# Side-chain replacements in a minibinder against a PIN domain-containing protein

The target was a PIN domain-containing protein from Verrucomicrobiota.

Target sequence: MRLLDSNVVIYATQPSNAWLRGDMLSQPFAISQATRVEVLGWHRITPEDLRDLETFLEAGILLSITDAIADRAMRLRQEKKMSLGDAFIAATALEFDCELVTRNTDDYKHIAGLRLLNPFDQMPAALS

Starting binder sequence: RDDDDERERREERRLRFVIEIMRQLRPAFARRVEQFAEKVSSSGDGKPTPSERRELIIFLLWARKIFKLFRRFSREIREFERRRRRRR

In silico complex, binder last:
């Protein structure tokens, strides 16, 4: 199962990224509750973006932040400087055995056992 | 009246995105149903592996969400069309 990071969710709702949206919708995907907060809780979010993001996210499986996820996120941040959001998303992917979909794979490649996918590596050539 | 027209335009833009999401989900869902049915048919005694059980659970959770989403979207489209008729 794929777990989408905050940026991939945002990109997937943009009109120019219908290809990414289609790829994400082609199979079951998950999001962390932390991602939902980060994406929908942005202080500059427009009503249009909020509606589109909510619509897209409803097609995904929402994963709660459990005590096990919080404990793992703590250890990840002790090992290397990470934002709180990145640590929760990485910990969620490890606990649920997800492939983490992110454009910034370099931010996570130090984490053992975490599978990473940059969907922009498969972007159609006509759009690159 | 101008407020009603602007509200209707915003709702129509929202519904266009909803329709696009449904258009992408419908064939993806159909493909996953076929893929899963093929795996079950080829398994012999019908006992799934742990990996196959995990995929089944994920598919069922996803399918439940997609069915609920389609029902709600269909209702929203019907309500939008009903409101447009009343403004005539």
């Amino acid at each position: 199962m794929r777990l989408l990071d905050s940026n991939v969710v945002i990109y997937a709702t943009q009109p120019s990224n219908a290809w990414l949206r289609g790829d994400m919708l082609s199979q079951p995907f998950a999001i962390s509750q932390a991602t939902r907060v980060e994406v929908l809780g942005w202080h500059r979010i427009t009503p249009e973006d909020l509606r589109d993001l909510e619509t897209f996210l409803e097609a995904g499986i929402l994963l709660s932040i459990t005590d096990a996820i919080a404990d793992r996120a703590m250890r990840l941040r002790q090992e290397k400087k990470m934002s709180l959001g990145d640590a929760f998303i990485a910990a969620t992917a490890l606990e649920f055995d997800c492939e983490l979909v992110t454009r910034n794979t370099d931010d996570y490649k130090h984490i053992a056992g975490l599978r990473l996918l940059n969907p922009f590596d498969q972007m159609p050539a006509a759009l690159s | 009246r101008d407020d009603d027209d602007e509200r209707e335009r915003r709702e129509e833009r929202r519904l266009r995105f909803v329709i696009e999401i449904m258009r992408q989900l419908r064939p993806a869902f159909a493909r996953r149903v076929e893929q899963f049915a093929e795996k079950v048919s080829s398994s012999g005694d019908g006992k799934p592996t742990p990996s196959e059980r995990r995929e089944l659970i994920i598919f069922l959770l996803w399918a439940r969400k997609i069915f609920k989403l389609f029902r709600r979207f269909s209702r929203e489209i019907r309500e939008f069309e009903r409101r447009r008729r009343r403004r005539r």

All structures and binding outcomes described here were predicted by computation, and none was measured.

## The binder helices along target Glu58 and Arg21

The first step changed binder arginine 26 to alanine and lysine 65 to glutamine, and predicted affinity was higher. On helix 2, Lys65 had lain against target Gly60 and Ile61 and hydrogen-bonded to the Gly60 backbone. The neutral Gln65 bonded to the backbone of target Glu58 instead. Binder Leu61 also settled against target Ile61, while binder Ile66 and Phe73 lost their packing.

Binder position 26 had no lasting target contact in either form, so the glutamine seemed the likelier cause, though it was not tested alone. Both replacements were carried forward in the current lead.

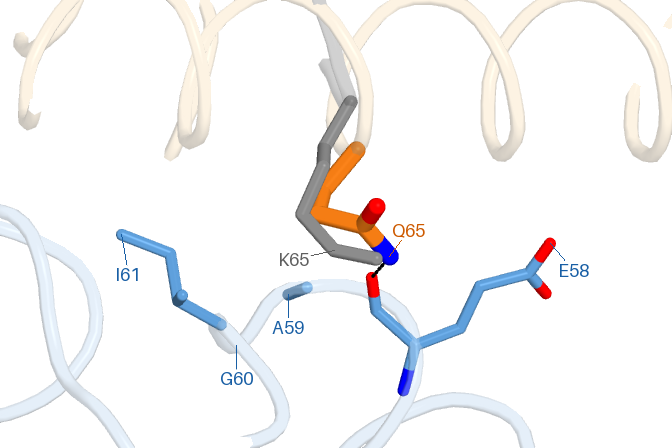
Binder lysine 65 to glutamine beside target Glu58, Ala59, Gly60 and Ile61, with the old side chain gray, the new one orange and target residues blue. Each close-up shows one of several predicted models, with close polar atoms joined by dashes; the description keeps to bonds found in a majority of the models.

Changing arginine 14 to methionine, arginine 32 to serine and isoleucine 58 to valine left the modelled interaction about as strong as before. Met14 still rested against target Arg51, without pairing two positive charges, and Val58 still reached target Met1 and Pro28. Ser32 gave up the arginine's contact with target Pro28. Small gains and losses may have cancelled, and the current lead was kept.

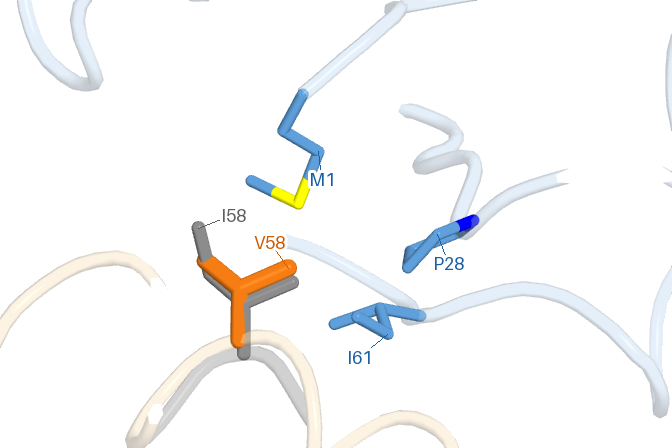
Binder isoleucine 58 to valine, with target Met1, Pro28 and Ile61.

With glutamate 20 to methionine, leucine 61 to phenylalanine and arginine 72 to alanine, predicted affinity was far lower. Each helix lost a salt bridge: binder Glu20 had paired with target Arg21, and binder Arg72 with target Glu58. Met20 only grazed its former partner, and Ala72 made no stable contact. Since Phe61 still leaned on target Ile61, the missing charge pairs were the more plausible explanation. New hydrogen bonds from binder Gln24 and Gln65 did not make up the loss.

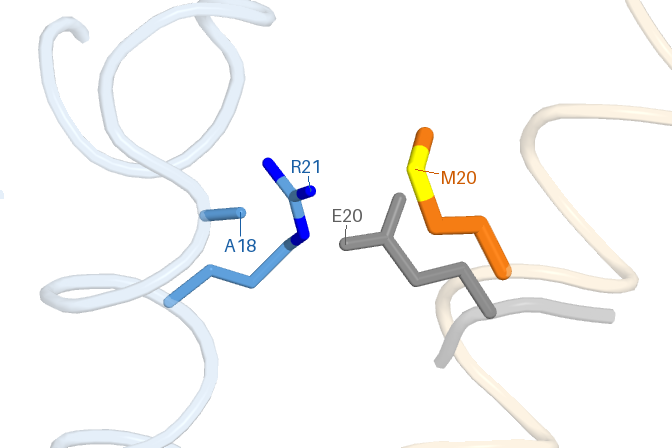
Binder glutamate 20 to methionine near target Ala18 and Arg21.

The next step, arginine 13 to phenylalanine with leucine 25 to methionine, weakened the modelled interaction. Binder position 13 stayed peripheral, brushing target Asp52 where it had brushed Glu48. Binder Met25 met target Leu25 and Ala59, just as the leucine had. A more flexible side chain may have suited that nonpolar patch less well, but the contacts gave no clear explanation.

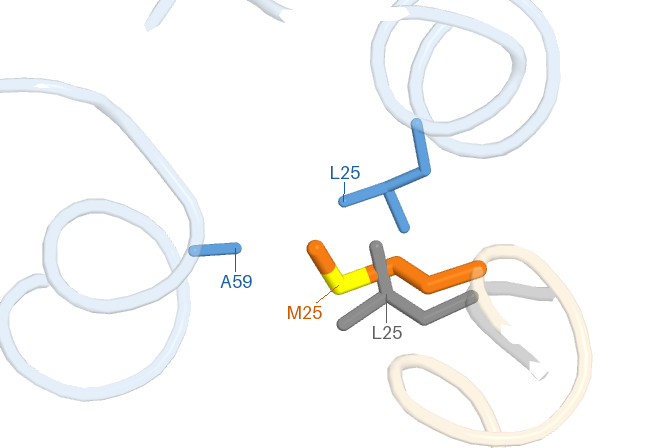
Binder leucine 25 to methionine, with target Leu25 and Ala59.

## The interface rim and the surface near target Ser26

Predicted affinity was essentially unchanged by aspartate 2 to glutamate and arginine 31 to isoleucine. Neither acid at binder position 2 engaged the target. Arg31 had only skimmed target Ser26, and Ile31 had no regular partner, so there was apparently little to lose at either site. Neither replacement was kept.

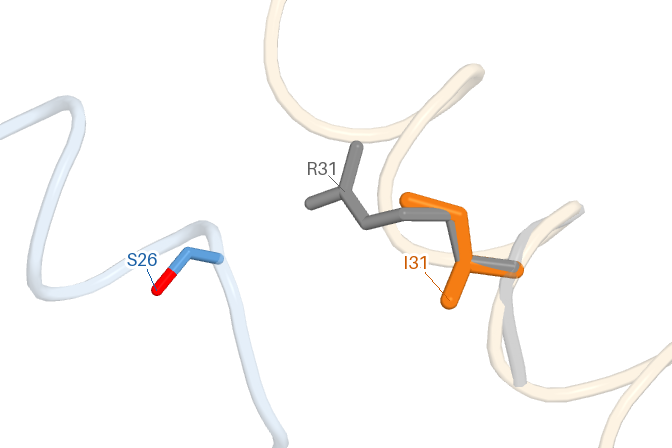
Binder arginine 31 to isoleucine, shown with target Ser26.

Arginine 54 to leucine, lysine 68 to arginine and leucine 69 to serine, all on helix 2, made the modelled interaction much weaker. Arg54 had donated hydrogen bonds to the backbone of target Phe96 and Asp97, which a leucine side chain cannot do. Arg68 lost the lysine's faint contact with target Glu58. Leu69 had rested against that same glutamate, whereas Ser69 hydrogen-bonded to its backbone. Trading nonpolar packing for a small polar group could have been costly, but this step alone could not separate that from the loss of Arg54.

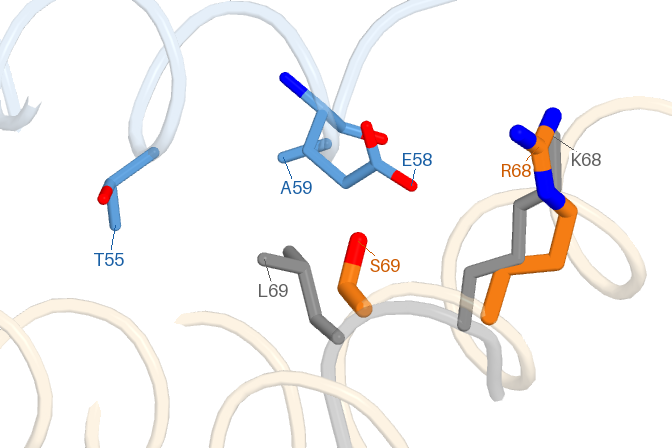
Binder leucine 69 to serine and lysine 68 to arginine, with target Thr55, Glu58 and Ala59.

When arginine 54 to leucine came instead with arginine 13 to glutamine and alanine 28 to proline, predicted affinity held about level. Pro28 sat against target Ser26 as alanine had, and Gln13 lost a marginal contact with target Glu48. The bonds from binder Arg54 vanished again, while binder Gln24 gained hydrogen bonds to target Arg21 and the Ala18 backbone.

Arg54 was thus dispensable in this combination, which suggested that the previous drop owed more to Ser69 or Arg68. The current lead stayed as it was.

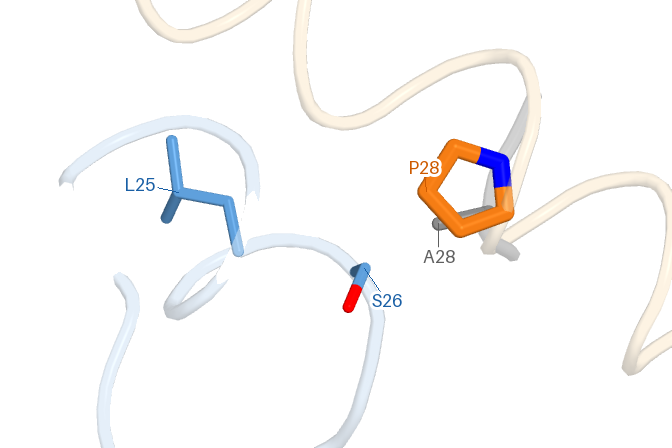
Binder alanine 28 to proline beside target Leu25 and Ser26.

Replacing glutamate 20 with arginine, together with alanine 28 to isoleucine, lowered predicted affinity. The salt bridge to target Arg21 gave way to a glancing contact between two positive side chains. Ile28 reached target Leu25 as well as Ser26, and target Arg51 gained a salt bridge with binder Glu76 but also came close to the like-charged binder Arg72. The charge reversal was a likely cost, although extra bulk at binder position 28 may have contributed.

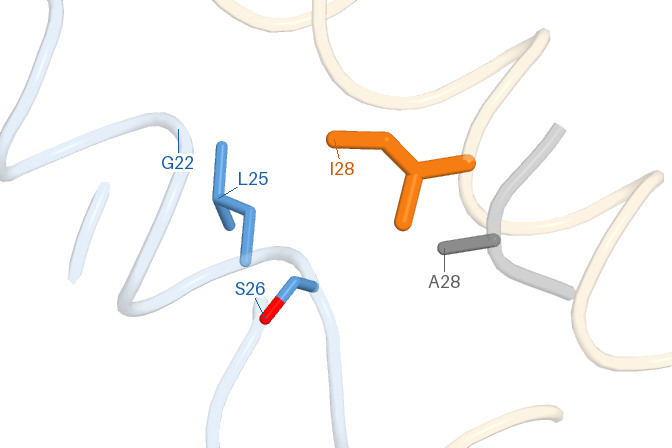
Binder alanine 28 to isoleucine, with target Gly22, Leu25 and Ser26.

## The aromatic contacts around target Pro28 and Thr55

The modelled interaction became far weaker after arginine 13 to histidine, tryptophan 62 to valine and arginine 72 to tyrosine. The broad ring of Trp62 had covered target Gln27 and Pro28, while the much smaller valine lay against target Ile61. Binder Ile58 also lost target Pro28, and binder Arg54 lost its backbone partners.

Tyr72 stayed against target Glu58 and hydrogen-bonded to Thr55 of the target, but could not supply a salt bridge. His13 added a hydrogen bond to target Asp52. These gains were probably poor substitutes for the tryptophan surface and the charge pair.

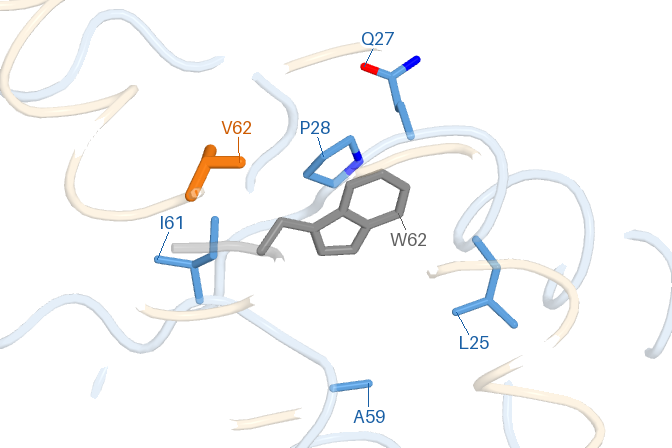
Binder tryptophan 62 to valine among target Leu25, Gln27, Pro28, Ala59 and Ile61.

Arginine 14 to tryptophan with leucine 69 to histidine made no real difference to predicted affinity. Trp14 lay along target Arg51 without the former like-charge pairing and hydrogen-bonded to target Thr55, while binder Glu11 formed a salt bridge with that arginine. His69 rested on target Thr55, whereas leucine had rested on target Glu58. The added contacts looked favorable but brought no net gain, for reasons the structure left unclear, and the replacements were not kept.

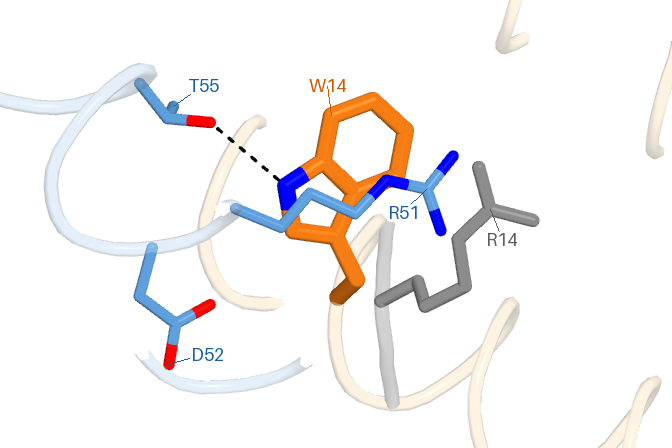
Binder arginine 14 to tryptophan near target Arg51, Asp52 and Thr55.

A step combining phenylalanine 17 to leucine, alanine 28 to leucine and arginine 54 to aspartate gave much lower predicted affinity. The binder could not be placed reliably, so only the old contacts could be read. Phe17 had nestled among target Thr13, Arg21, Asp52 and Thr55, a spread that a smaller leucine might not span. Binder Ala28 and Arg54 had also touched the target, so any of the three replacements could have mattered.

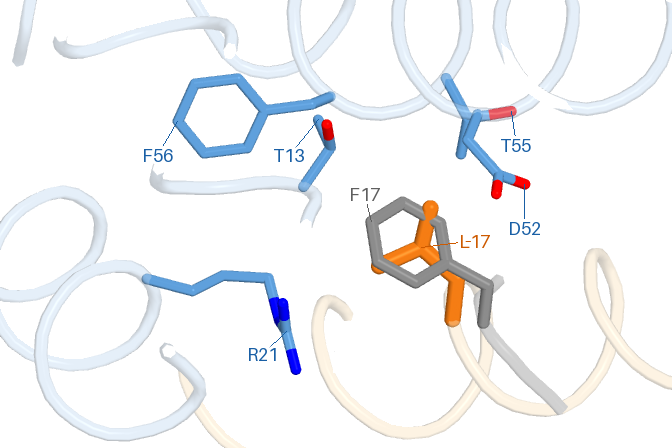
Binder phenylalanine 17 to leucine, with target Thr13, Arg21, Asp52, Thr55 and Phe56.

Arginine 14 to leucine, arginine 54 to isoleucine and tryptophan 62 to asparagine sharply weakened the modelled interaction. Again there was no trustworthy bound arrangement. Binder positions 14 and 54 had each accepted a nonpolar residue in earlier steps, which pointed suspicion at Asn62. A small polar amide would be unlikely to cover target Gln27 and Pro28 as the indole ring had.

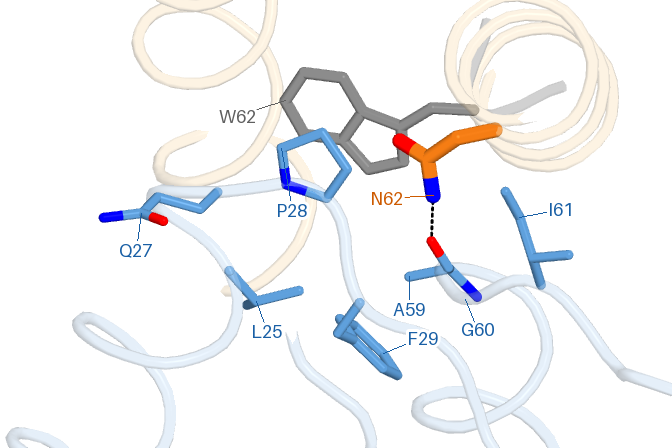
Binder tryptophan 62 to asparagine, with target residues including Gln27, Pro28, Ala59 and Ile61.

## Helix 1 opposite target Arg21 and Leu25

Predicted affinity fell steeply with glutamate 20 to valine and leucine 25 to tryptophan. Val20 could not form the salt bridge and scarcely reached target Arg21. Despite its size, binder Trp25 only brushed target Leu25, where leucine had fitted against both that residue and target Ala59. On the other helix, binder Arg54 and Gln65 lost their bonds to target Asp97 and Glu58, respectively. The bulky ring may have disturbed the seating of the binder, compounding the lost charge pair.

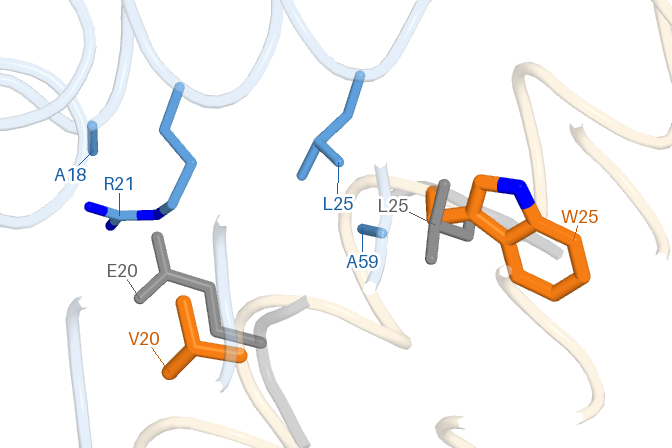
Binder leucine 25 to tryptophan and glutamate 20 to valine, with target Ala18, Arg21, Leu25 and Ala59.

After isoleucine 21 to valine, methionine 22 to arginine and lysine 47 to proline, the modelled interaction got stronger. Binder Ile21 had pressed against target Arg21 and Leu25, while the shorter valine touched these and target Thr55 only lightly. Binder Gln24 left target Leu25 and hydrogen-bonded to target Arg21 and the Ala18 backbone, and binder Phe73 regained target Thr55.

Binder position 22 and loop position 47 had no persistent target contact before or after. Valine may have let the helices settle differently, or proline may have stiffened the loop, but neither was isolated. The same Gln24 bonds had also appeared in steps that brought no gain. All three replacements joined the current lead.

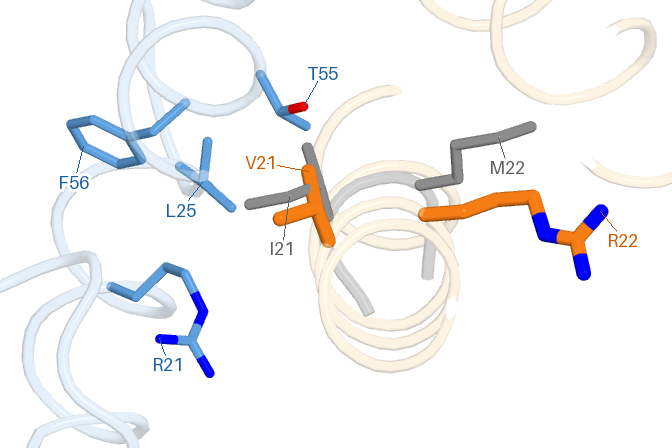
Binder isoleucine 21 to valine and methionine 22 to arginine, with target Arg21, Leu25, Thr55 and Phe56.

## Helix 2 and its neighbors on helix 1

Against this updated lead, alanine 28 to glutamine, arginine 54 to glutamine and leucine 69 to valine gave lower predicted affinity. Gln28 kept the contact with target Ser26. Gln54, shorter than arginine, just grazed target Phe96 and made neither backbone hydrogen bond. Val69 held on to target Glu58 but no longer reached target Ala59. Reduced reach along helix 2 was one possible cause, and the larger residue at binder position 28 was another.

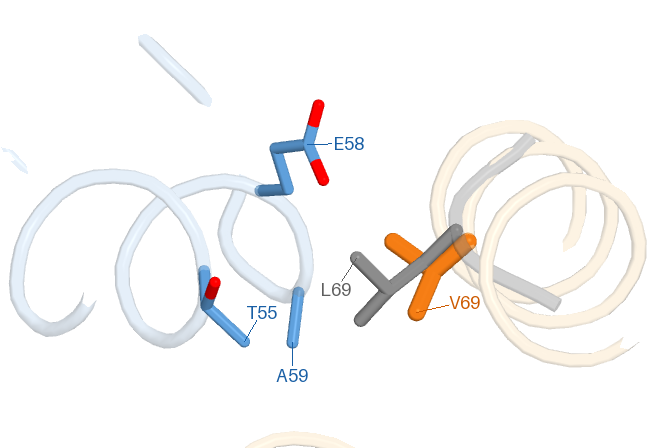
Binder leucine 69 to valine beside target Thr55, Glu58 and Ala59.

Phenylalanine 17 to arginine, arginine 32 to glutamate and arginine 72 to lysine left the modelled interaction far weaker. No dependable placement of the binder emerged. In the current lead, Phe17 was surrounded by target Thr13, Arg21, Asp52, Thr55 and Phe56, and a flexible, charged side chain probably suited that site poorly. Binder Arg32 had only skimmed target Gln27 and Pro28, and Lys72 retained the charge needed to pair with target Glu58. That made Arg17 the main suspect, though an unproven one.

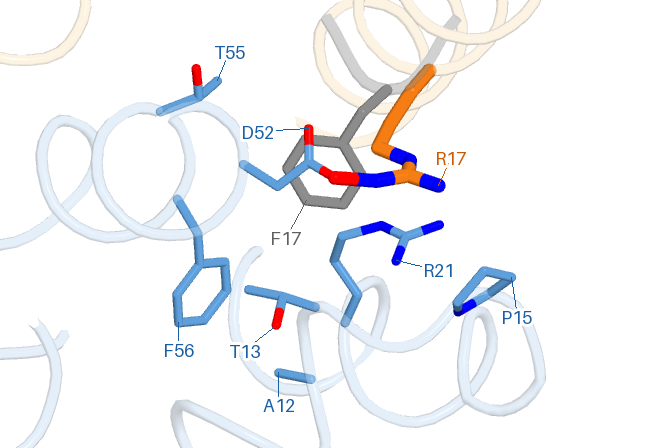
Binder phenylalanine 17 to arginine, with target residues including Thr13, Arg21, Asp52, Thr55 and Phe56.

With isoleucine 58 to leucine and leucine 61 to methionine, predicted affinity was lower. Binder Leu58 kept target Met1 but lost Pro28, while binder Met61 still lay on target Ile61. The hydrogen bonds from binder Arg54 disappeared too. Valine at binder position 58 had earlier preserved both packing partners, so branching close to the backbone, which valine and isoleucine share, may have suited this spot.

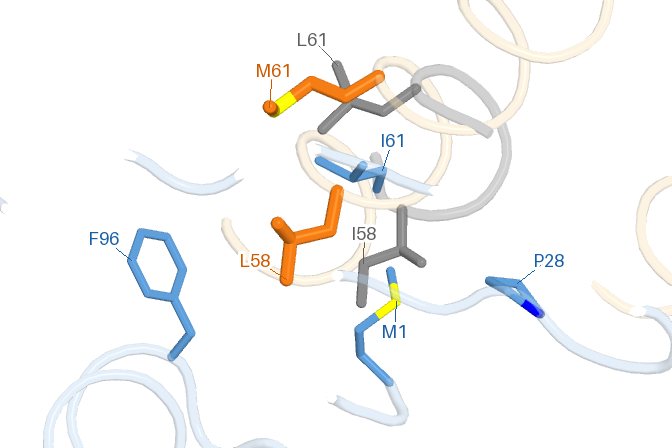
Binder isoleucine 58 to leucine and leucine 61 to methionine, with target Met1, Pro28, Ile61 and Phe96.

Alanine 28 to glutamine and arginine 54 to glutamine, this time with Leu69 intact, weakened the modelled interaction. Gln28 again sat against target Ser26, and Gln54 had no consistent partner. The valine at binder position 69 was therefore not needed for a loss. The two glutamines remained entangled, and because losing Arg54 had once been tolerated, its missing bonds could not simply take the blame.

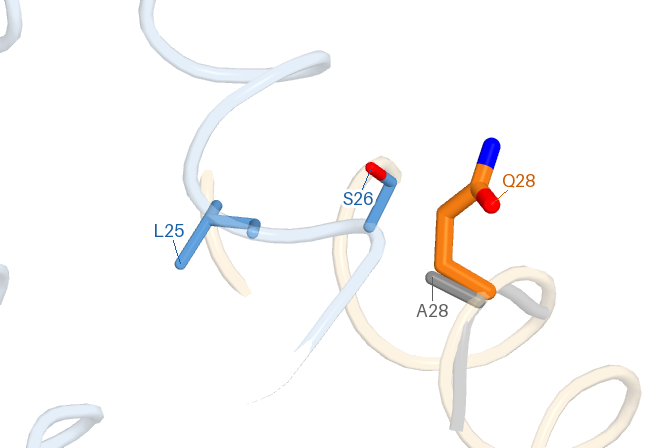
Binder alanine 28 to glutamine near target Leu25 and Ser26.

## The whole interface

The best design overall carried arginine 26 to alanine, lysine 65 to glutamine, isoleucine 21 to valine, methionine 22 to arginine and lysine 47 to proline. Its predicted affinity was higher than that of the starting binder, and its interface was modelled with confidence.

Final binder sequence: RDDDDERERREERRLRFVIEVRRQLAPAFARRVEQFAEKVSSSGDGPPTPSERRELIIFLLWARQIFKLFRRFSREIREFERRRRRRR

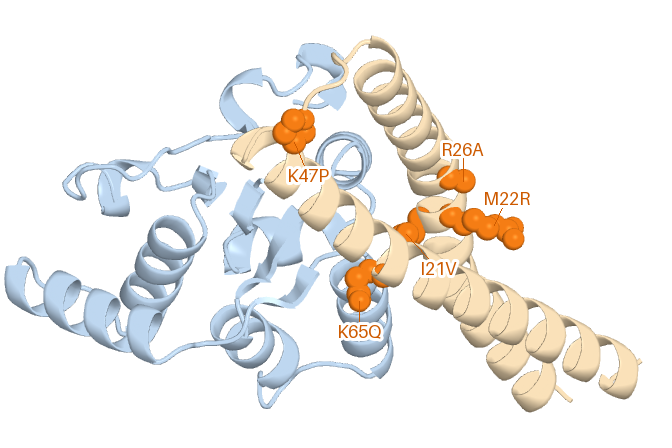
The final complex, with the target pale blue, the binder pale orange and side chains that differ from the start as orange spheres.

The predictions favored a binder with two aromatic anchors: Phe17 in the site around target Thr13, Arg21 and Thr55, and Trp62 across target Gln27, Pro28 and Ile61. They also favored an acid at binder position 20 for target Arg21 and an arginine at binder position 72 for target Glu58. Every step that replaced one of these four lowered predicted affinity, although always alongside other replacements.

Around them, the preferred binder had medium-sized nonpolar residues at Leu25, Ile58, Leu61 and Leu69, compact ones at positions 21 and 28, and glutamines at 24 and 65 to hydrogen-bond with the target backbone. Binder Arg54 added backbone bonds but was replaceable in one setting, and position 14 accepted methionine or tryptophan without benefit. The predictions argued against combinations that shrank the aromatic anchors or made them polar, broke either of those salt bridges, added bulk at binder positions 25 or 28, or put serine at 69, even when new contacts appeared elsewhere.